Substitutions in an antibody Fv against a DUF1090 protein

The target was a DUF1090 domain-containing protein from Betaproteobacteria: MKRSVWCLSAVLSVMALPAWADNPACQYRAAEIQNQINYARQHGNVHRERGLERALANVQMHCRDADLLRDVQEDIREQEEDIQERLDEIAEKRAEGRQDKVEKLEKKLERDRAKLEQLQDELKELQALGAQ

The starting binder was an antibody Fv: VH: EVQLVESGGGLVQPGGSLRLSCAASGFTFSYAYMHWVRQSPGKGLEWVARISTISGTTRYADSVKGRFTISADTSKNTAYLQMNSLRAEDTAIYYCSRDDLFSPNYLDYWGQGTLVTVSS VL: DIQMTQSPILLSASVGDRVTITCRASQDILKYLAWYQQRTNGSPRLLIYSATNLESGVPSRFSGSRSGTDFTLTISSLQPEDIADYYCQQSFSFPYTFGAGTKVEIK

Backbone model:
Amino acid sequence: MKRSVWCLSAVLSVMALPAWADNPACQYRAAEIQNQINYARQHGNVHRERGLERALANVQMHCRDADLLRDVQEDIREQEEDIQERLDEIAEKRAEGRQDKVEKLEKKLERDRAKLEQLQDELKELQALGAQ
Amino acid sequence: EVQLVESGGGLVQPGGSLRLSCAASGFTFSYAYMHWVRQSPGKGLEWVARISTISGTTRYADSVKGRFTISADTSKNTAYLQMNSLRAEDTAIYYCSRDDLFSPNYLDYWGQGTLVTVSS
Amino acid sequence: DIQMTQSPILLSASVGDRVTITCRASQDILKYLAWYQQRTNGSPRLLIYSATNLESGVPSRFSGSRSGTDFTLTISSLQPEDIADYYCQQSFSFPYTFGAGTKVEIK
């Protein structure tokens, strides 16, 4: 494989959906719920099985890949706004000479940026599954 | 049927190494986040590491960075935790767990756990 | 790290009682909180995800709520099978962190 294993679905061809499938990420989710139903049925957990059957029906009727993407993208925008607010606060405290406050805020900023990386990873995973 | 079965735990001396395995079945392994979480009387539940079986991205707790490596082999439906430079405080039951990619990360399936004891 | 402060540590109640366990995050974590149940000699079991959503197969007597950084797990009518340890967990940022747990027992 040339430069990236990610670009060749043939590398992981087992269970892969075609790129043109409707809502491919939602279809993977529905398949996972079906697996959980099969497990609950095999073990006689009737209560869990019925709950999972309702969840499957809801995903089949309502799940849209575009909605999954929008939700993550909205979380990313909110986190970017929070990061900008933190940066502004750091600048204010630095101008006031409050180095003790600046150091505390910079540690919080590191955590805020780590959350943004997590959200960006989630977006990449959805896109890798074929979400549009 | 979702099953996660950990193995590879045991007694090891400080400074030693151990490799845990998590054999997975009943879901699409190449489409998951896999985690290791440990539990000890002194520290309770402690998240250790995560891997995406899609992108290969990894994340680690600070207490294990540089010593532990999480990996996955999708051809064997197995996740691994390579533990090097073990310390007494690494003594715990180690669980592998699965995470649903479509919701904020939460651990919807857990294995039975495998005990790791680090002692002289 | 984000600290998750869980209370009470020990809760004794009678069958049929309404039970409330709380968890406070040391910073805003939005909806990124889960609740787990662990029975004696068992593995953790997911009860609630995204602060308020009931996991499939979990009895409807369990519910979760959020007010700012305060999170609550409620058991509307305690049953004998609910004897367990309960943990909250944040997944807002790495490292993910758990509360210290609440032991629930029957009087």
């Amino acid at each position: 494989m040339k430069r990236s294993v990610w670009c060749l679905s043939a590398v992981l061809s087992v269970m892969a959906l075609p790129a043109w499938a409707d809502n491919p990420a939602c279809q993977y989710r529905a398949a996972e719920i079906q697996n959980q139903i099969n497990y609950a049925r095999q073990h006689g957990n009737v209560h869990r099985e019925r709950g999972l059957e309702r969840a499957l029906a809801n995903v089949q009727m309502h799940c849209r890949d575009a909605d999954l993407l929008r939700d993550v993208q909205e979380d990313i925008r909110e986190q970017e706004e929070d990061i900008q607010e933190r940066l502004d606060e750091i600048a204010e405290k630095r101008a006031e000479g409050r180095q003790d406050k600046v150091e505390k805020l910079e540690k919080k900023l590191e955590r805020d940026r780590a959350k943004l990386e997590q959200l960006q990873d989630e977006l990449k995973e959805l896109q890798a599954l074929g979400a549009q | 049927e979702v099953q996660l079965v950990e193995s590879g735990g045991g007694l090891v001396q400080p400074g030693g190494s151990l490799r845990l395995s998590c054999a997975a079945s009943g879901f699409t392994f190449s489409y998951a986040y896999m985690h290791w979480v440990r539990q000890s009387p002194g520290k309770g539940l402690e998240w250790v590491a995560r891997i995406s079986t899609i992108s290969g991205t990894t994340r680690y707790a600070d207490s294990v960075k540089g010593r532990f490596t999480i990996s996955a082999d999708t051809s064997k439906n197995t996740a691994y935790l390579q533990m090097n430079s073990l310390r007494a405080e690494d003594t715990a039951i180690y669980y592998c767990s699965r995470d649903d990619l479509f919701s904020p990360n939460y651990l919807d399936y857990w294995g039975q756990g495998t005990l790791v004891t680090v002692s002289s | 790290d984000i600290q998750m402060t869980q209370s009470p540590i020990l809760l004794s109640a009678s069958v049929g009682d309404r039970v409330t366990i709380t968890c406070r995050a040391s910073q805003d974590i939005l909806k990124y909180l889960a609740w787990y149940q662990q029975r004696t000699n068992g593995s953790p079991r997911l009860l609630i995800y995204s602060a308020t959503n009931l996991e499939s197969g979990v009895p409807s007597r369990f519910s979760g709520s959020r007010s700012g950084t305060d999170f609550t797990l409620t058991i509307s009518s305690l049953q004998p099978e609910d004897i367990a340890d309960y943990y909250c967990q944040q997944s807002f940022s790495f490292p993910y962190t758990f509360g210290a747990g609440t032991k629930v027992e029957i009087k």

Binder residues carry the label VH or VL and are numbered sequentially along each chain, not by an antibody scheme. Unlabelled residues belong to the target.

The site was largely helical and drew mainly on two stretches of the target. In one, Y28, R29, E32, Q36 and Y39 met VH. In the other, VL lay against K115 and Q118, while VH covered the acidic E117, D121 and E125 and the nonpolar L129. Every structure and effect on binding described here came from computation, not experiment. Each step made one substitution in the reference, meaning the best design up to that point, and was compared with it.

1. The first substitution was Y to N at position 109 of VH, in CDR-H3, where the tyrosine lay against Q36 and hydrogen-bonded to it. The variant was predicted to engage the target about as strongly as the reference did, and was not kept. The asparagine found no lasting partner, the pose shifted, and VH T28 lost its hydrogen bonds to E32. The Q36 contact therefore seemed dispensable.

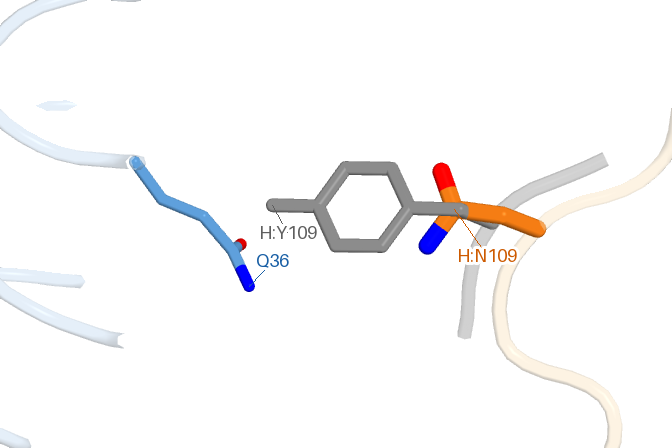
Y to N at VH position 109 beside Q36, with the old side chain gray, the new one orange and target residues blue. These views use one predicted model apiece and draw its polar contacts as dashes; some don't hold up in repeat predictions, and the text doesn't count them.

2. VL position 92, in CDR-L3, went from F to D. The phenylalanine had rested against K115. The computed result was a regression from the reference. No reliable pose emerged, so there were no new contacts to read. A carboxylate may have been a poor replacement for nonpolar surface, even beside a lysine, whose side chain is mostly hydrocarbon.

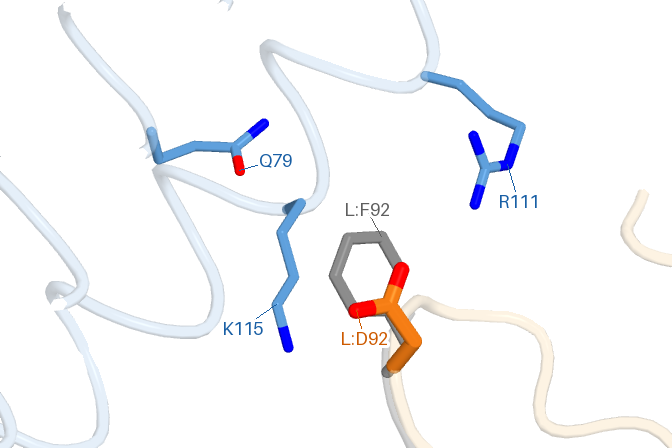
F to D at VL position 92, with Q79, R111 and K115.

3. In CDR-H1, T became I at position 28 of VH. The threonine had made backbone and side-chain hydrogen bonds with E32. The substitution was predicted to enhance affinity, and the variant became the reference. Isoleucine kept the backbone bond and packed against A31, suggesting that nonpolar contact was worth more here than a hydroxyl. Distant changes may also have counted, since VL gained contacts with K108, R111 and A114 while losing one with L52.

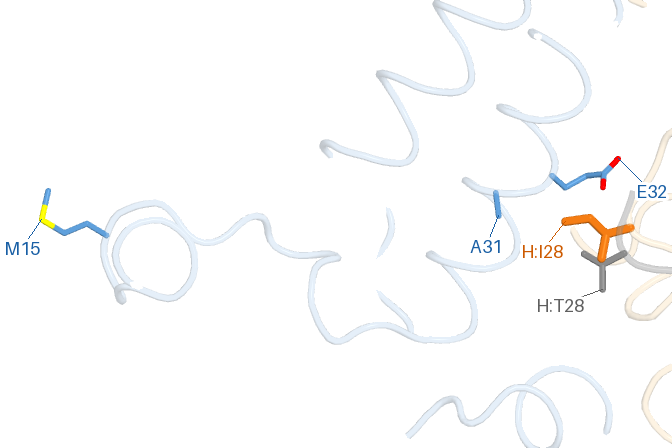
T to I at VH position 28, with M15, A31 and E32.

4. This step changed S to I at position 55 of VH, in CDR-H2, where the serine hydrogen-bonded to E125. Predicted affinity worsened sharply. Isoleucine lay against K124 and E125 without that bond, and VH I28 lost its contact with A31. Packing apparently could not make up for taking a hydrogen-bond donor away from a carboxylate.

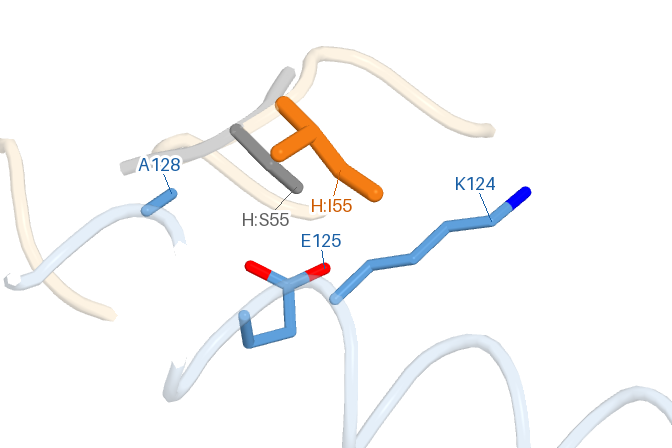
S to I at VH position 55, with K124, E125 and A128.

5. At position 93 of VL, in CDR-L3, S was changed to R. The serine had sat against A114 and K115. In this binder, the substitution was predicted to impair binding severely. The variant could not be placed with confidence, but a long, positive side chain plausibly fitted badly in a close space near R111 and K115.

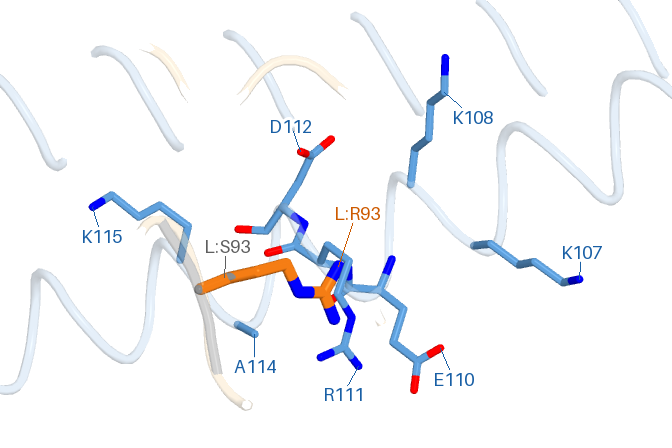
S to R at VL position 93, laid onto the reference pose, with nearby residues including R111, A114 and K115.

6. VH position 28 was changed again, from I to V. The isoleucine had touched A31 and made a backbone hydrogen bond with E32. In the model, the valine variant engaged the target about as strongly as the reference did, so isoleucine stayed. Valine packed against N35 instead, and VH G26 lost its backbone bond to that residue. Either branched nonpolar side chain seemed acceptable.

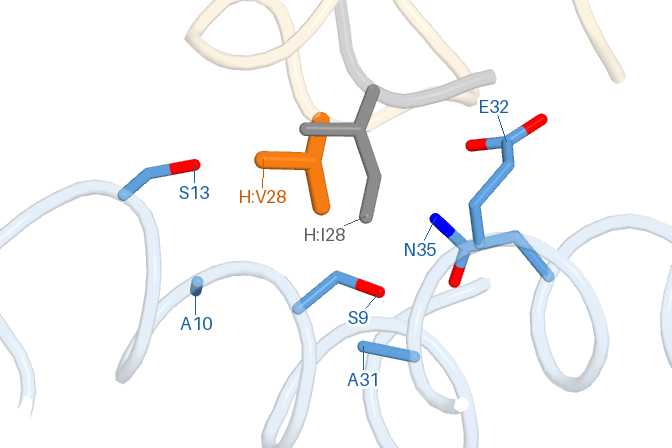
I to V at VH position 28, with nearby residues including A31, E32 and N35.

7. Next came I to E at position 54 of VH, a CDR-H2 residue that leaned on L129. The prediction was a large regression from the reference. No trustworthy pose was obtained. The likely costs were the loss of a hydrophobic partner for L129 and the arrival of a negative charge near E125.

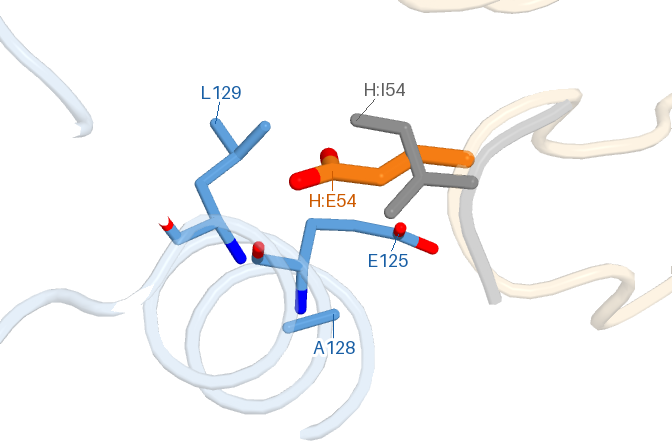
I to E at VH position 54, laid onto the reference pose, with E125, A128 and L129.

8. In the same loop, T became D at position 57 of VH. The threonine had only grazed D121, K124 and E125. The substitution was computed to reduce affinity greatly. The pose was uncertain, but repulsion from D121 and E125 may have outweighed any attraction to K124. Light contact did not mean that a position was free to vary.

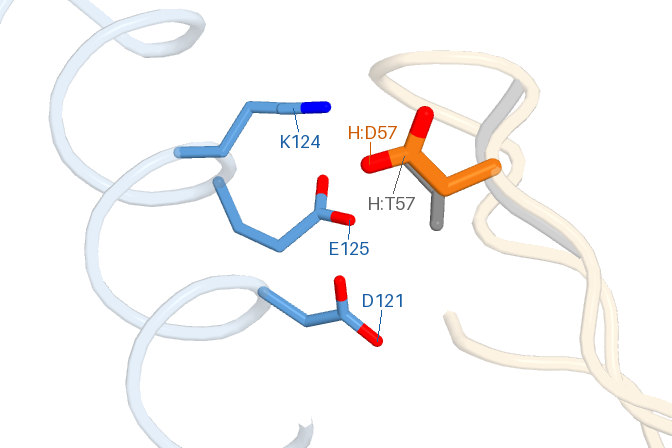
T to D at VH position 57, laid onto the reference pose, with D121, K124 and E125.

9. This step changed L to I at position 101 of VH, in CDR-H3, where the leucine lay against E125. Predicted affinity improved, and the substitution joined VH I28 in the reference. Isoleucine itself only brushed E125 and L129, but VH Y33 gained a hydrogen bond to E125. Moving the side chain's branch point may have helped indirectly, by letting the tyrosine reach the carboxylate.

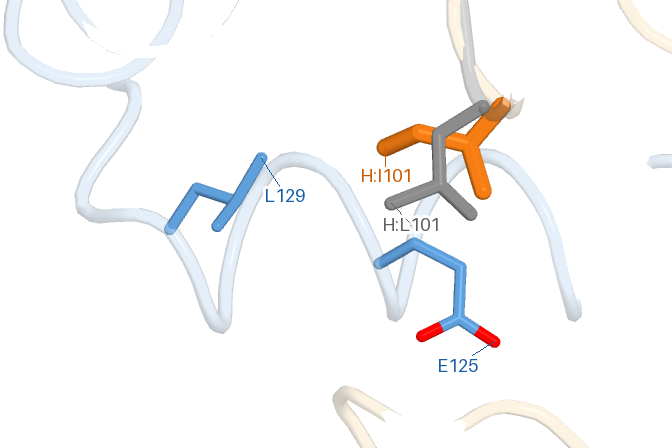
L to I at VH position 101, with E125 and L129.

10. VH position 108, also in CDR-H3, went from D to F. The aspartate had no persistent contact with the target. Once introduced, the phenylalanine was predicted to impair binding. It found no partner either, while VH I54 lost contact with E125 and VH N105 lost a hydrogen bond to Q118. Contacts at position 108 did not explain the result, though an effect on loop shape was possible.

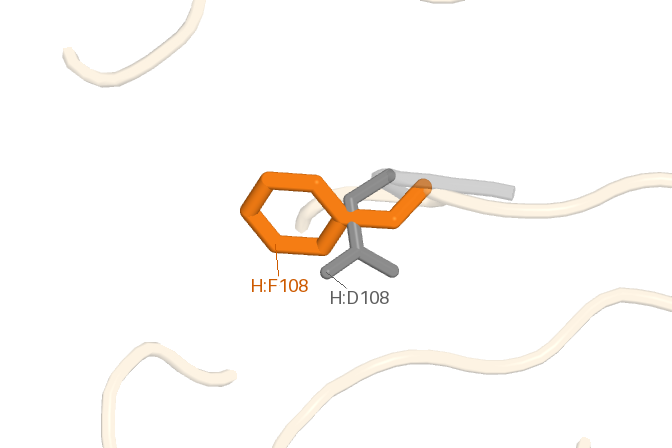
D to F at VH position 108, with no target residue near enough to be drawn.

11. At position 105 of VH, N was changed to Q. This CDR-H3 asparagine had hydrogen-bonded to Q118. The variant was expected to engage the target far less strongly than the reference did. Glutamine merely skimmed Q118 and E122, the neighbouring VH P104 came away from E122, and CDR-H2 lost contacts with E125. One extra methylene probably carried the amide out of bonding position.

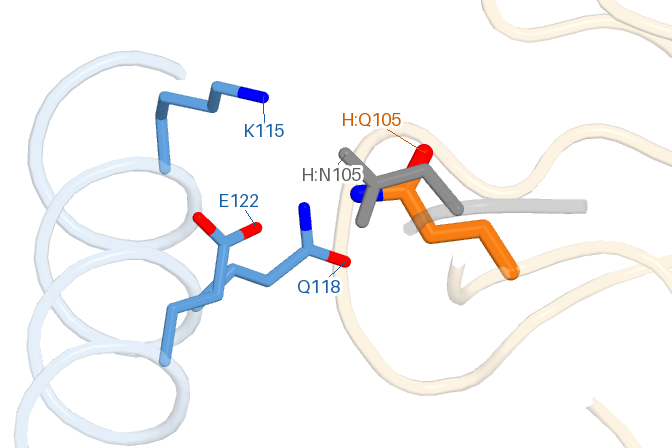
N to Q at VH position 105, with K115, Q118 and E122.

12. The adjacent residue went from P to Y at position 104 of VH. The proline had rested on E122. The modelled outcome was a steep regression from the reference. Tyrosine made no stable contact, and the hydrogen bonds from VH Y33 to E125 and from VH N105 to Q118 disappeared. Proline restricts the backbone and may have held CDR-H3 in a useful shape.

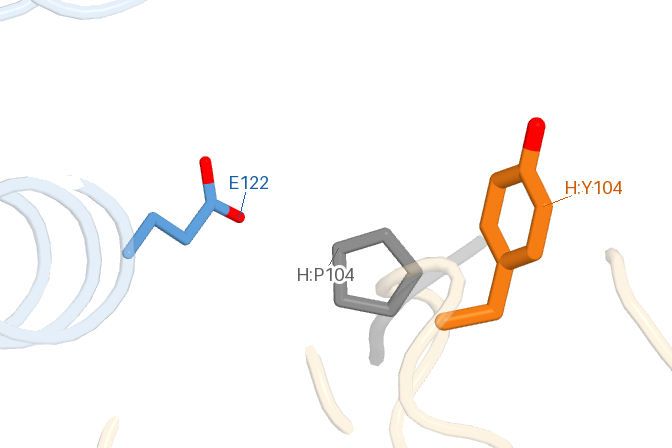
P to Y at VH position 104, with E122.

13. This step returned to VL position 93, changing S to T where the serine touched A114 and K115. The substitution was predicted to reduce affinity. Threonine kept both contacts and added R111, but VH lost contacts with E125 and L129, including the VH Y33 hydrogen bond. Taken with the arginine result, this suggested that extra bulk here disturbed the seating of the Fv.

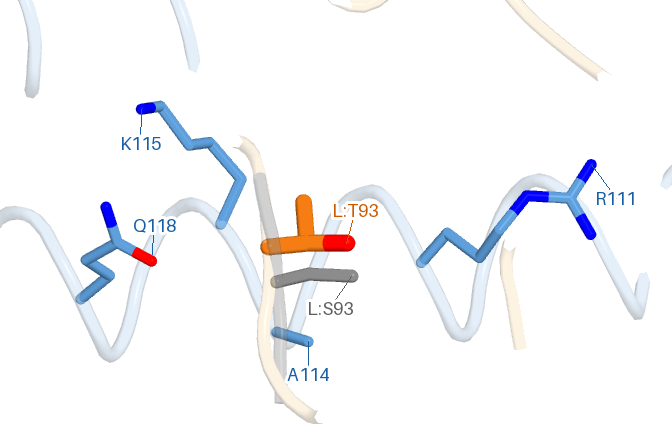
S to T at VL position 93, with R111, A114, K115 and Q118.

14. In CDR-H3, F became L at position 102 of VH. The ring had nestled among A25, Y28, R29 and L129. Computed affinity worsened. Leucine touched the same residues and added a backbone hydrogen bond to R29, yet VH Y33 lost its bond to E125, and VH I54 and VH S55 lost packing. The larger, flat ring may have better supported the fit across the two stretches of the target.

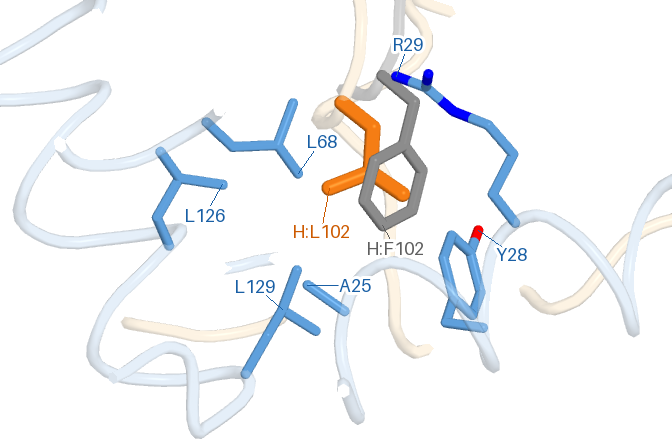
F to L at VH position 102, with A25, Y28, R29, L68, L126 and L129.

15. VL position 56, in CDR-L2, went from S to R. The serine had lain against R48. Placed in this binder, arginine was predicted to impair binding greatly. It reached Y39 but brought its positive charge close to R48, and VL I2 and VL Q27 lost contact with R111. Repulsion between the arginines was the likeliest cause.

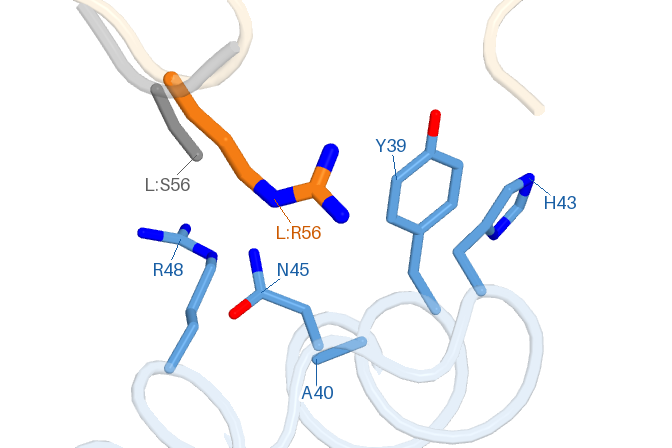
S to R at VL position 56, with the earlier binder laid onto the new pose beside Y39, A40, H43, N45 and R48.

16. At position 92 of VL, F was changed to L. In the reference, the phenylalanine packed against K115 and made a backbone hydrogen bond with it. The variant was predicted to engage the target more strongly than the reference did, and replaced it. The pose shifted, with leucine against R111 and A114 and a backbone bond now made with Q118. VH Y31, VH R59 and VL D28 gained packing, while VH I54, VH P104 and VL I2 lost some. Unlike aspartate, leucine kept the position nonpolar, and its shape may have allowed a better overall fit.

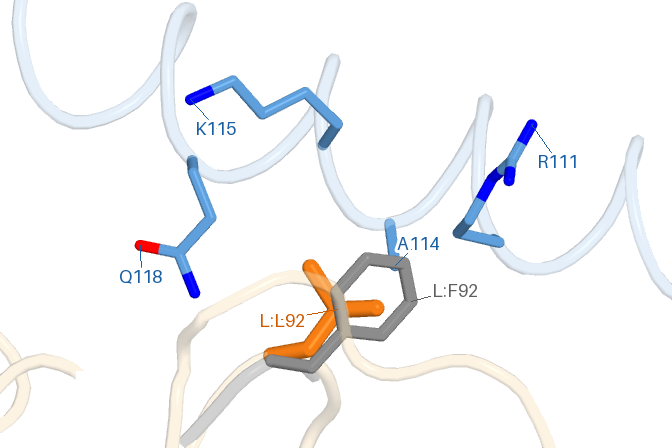
F to L at VL position 92, with the earlier binder laid onto the new pose beside R111, A114, K115 and Q118.

17. This step changed S to V at position 55 of VH. The serine touched K124 and made backbone and side-chain hydrogen bonds with E125. The computed result was a large regression from the reference. Valine packed against K124 and E125 but made neither bond, CDR-H1 lost contacts with A31 and N35, and VH D100 came near the like-charged E32. As with isoleucine, trading the small hydroxyl side chain for a branched nonpolar one seemed responsible.

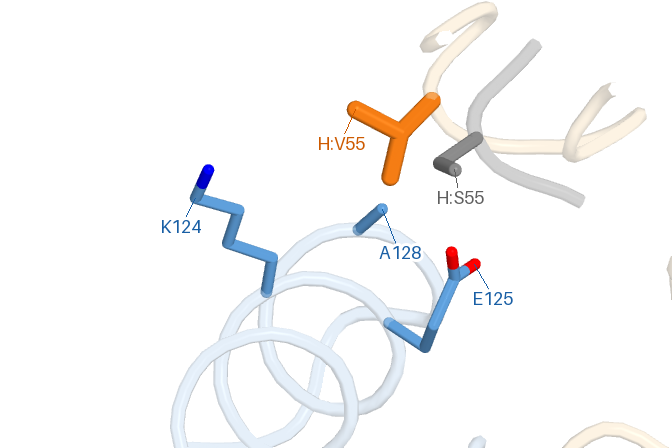
S to V at VH position 55, with K124, E125 and A128.

The best design overall came from step 16 and carried T to I at VH position 28, L to I at VH position 101 and F to L at VL position 92. It was predicted to bind far better than the starting Fv, with moderate confidence in the modelled interface.

Its sequence was: VH: EVQLVESGGGLVQPGGSLRLSCAASGFIFSYAYMHWVRQSPGKGLEWVARISTISGTTRYADSVKGRFTISADTSKNTAYLQMNSLRAEDTAIYYCSRDDIFSPNYLDYWGQGTLVTVSS VL: DIQMTQSPILLSASVGDRVTITCRASQDILKYLAWYQQRTNGSPRLLIYSATNLESGVPSRFSGSRSGTDFTLTISSLQPEDIADYYCQQSLSFPYTFGAGTKVEIK

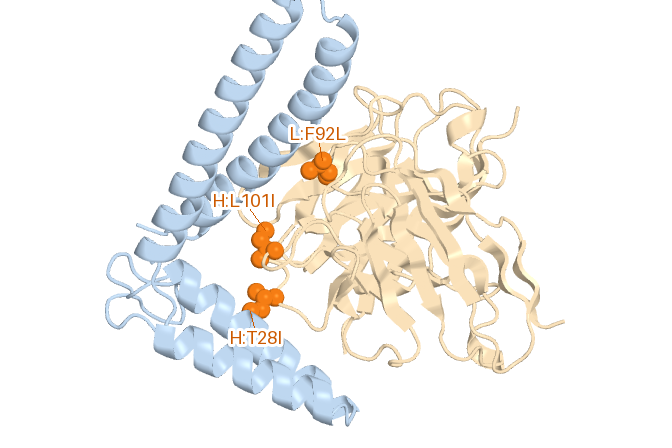
The whole final complex, with the target pale blue, the binder pale orange and the side chains that differ from the start shown as orange spheres.

Taken together, the predictions favored a binder that met the target's acidic helical face with hydrogen-bond donors and positive charge. In the final model, VH Y33, VH S52 and VH S55 bonded to E125. Salt bridges joined VH R50 to D121, VH R59 to E117 and D121, and, elsewhere, VH R98 to E32 and VL D28 to R111. Q118 was held by VH N105 and by backbone bonds with VL S91 and VL L92. Of these polar side chains, only VH S55 and VH N105 were varied, and both were strongly preferred to their replacements.

Around that network, the predictions favored nonpolar side chains of particular shapes: isoleucine or valine at VH 28, isoleucine at VH 54 and VH 101, phenylalanine at VH 102 and leucine at VL 92. They also favored keeping VH P104 and VH D108, possibly for loop shape, and the small serines at VL 56 and VL 93. They disfavored acidic residues at VH 54, VH 57 and VL 92, arginine beside the target's R48 or its R111 and K115, and any exchange of the VH S55 hydroxyl for nonpolar bulk.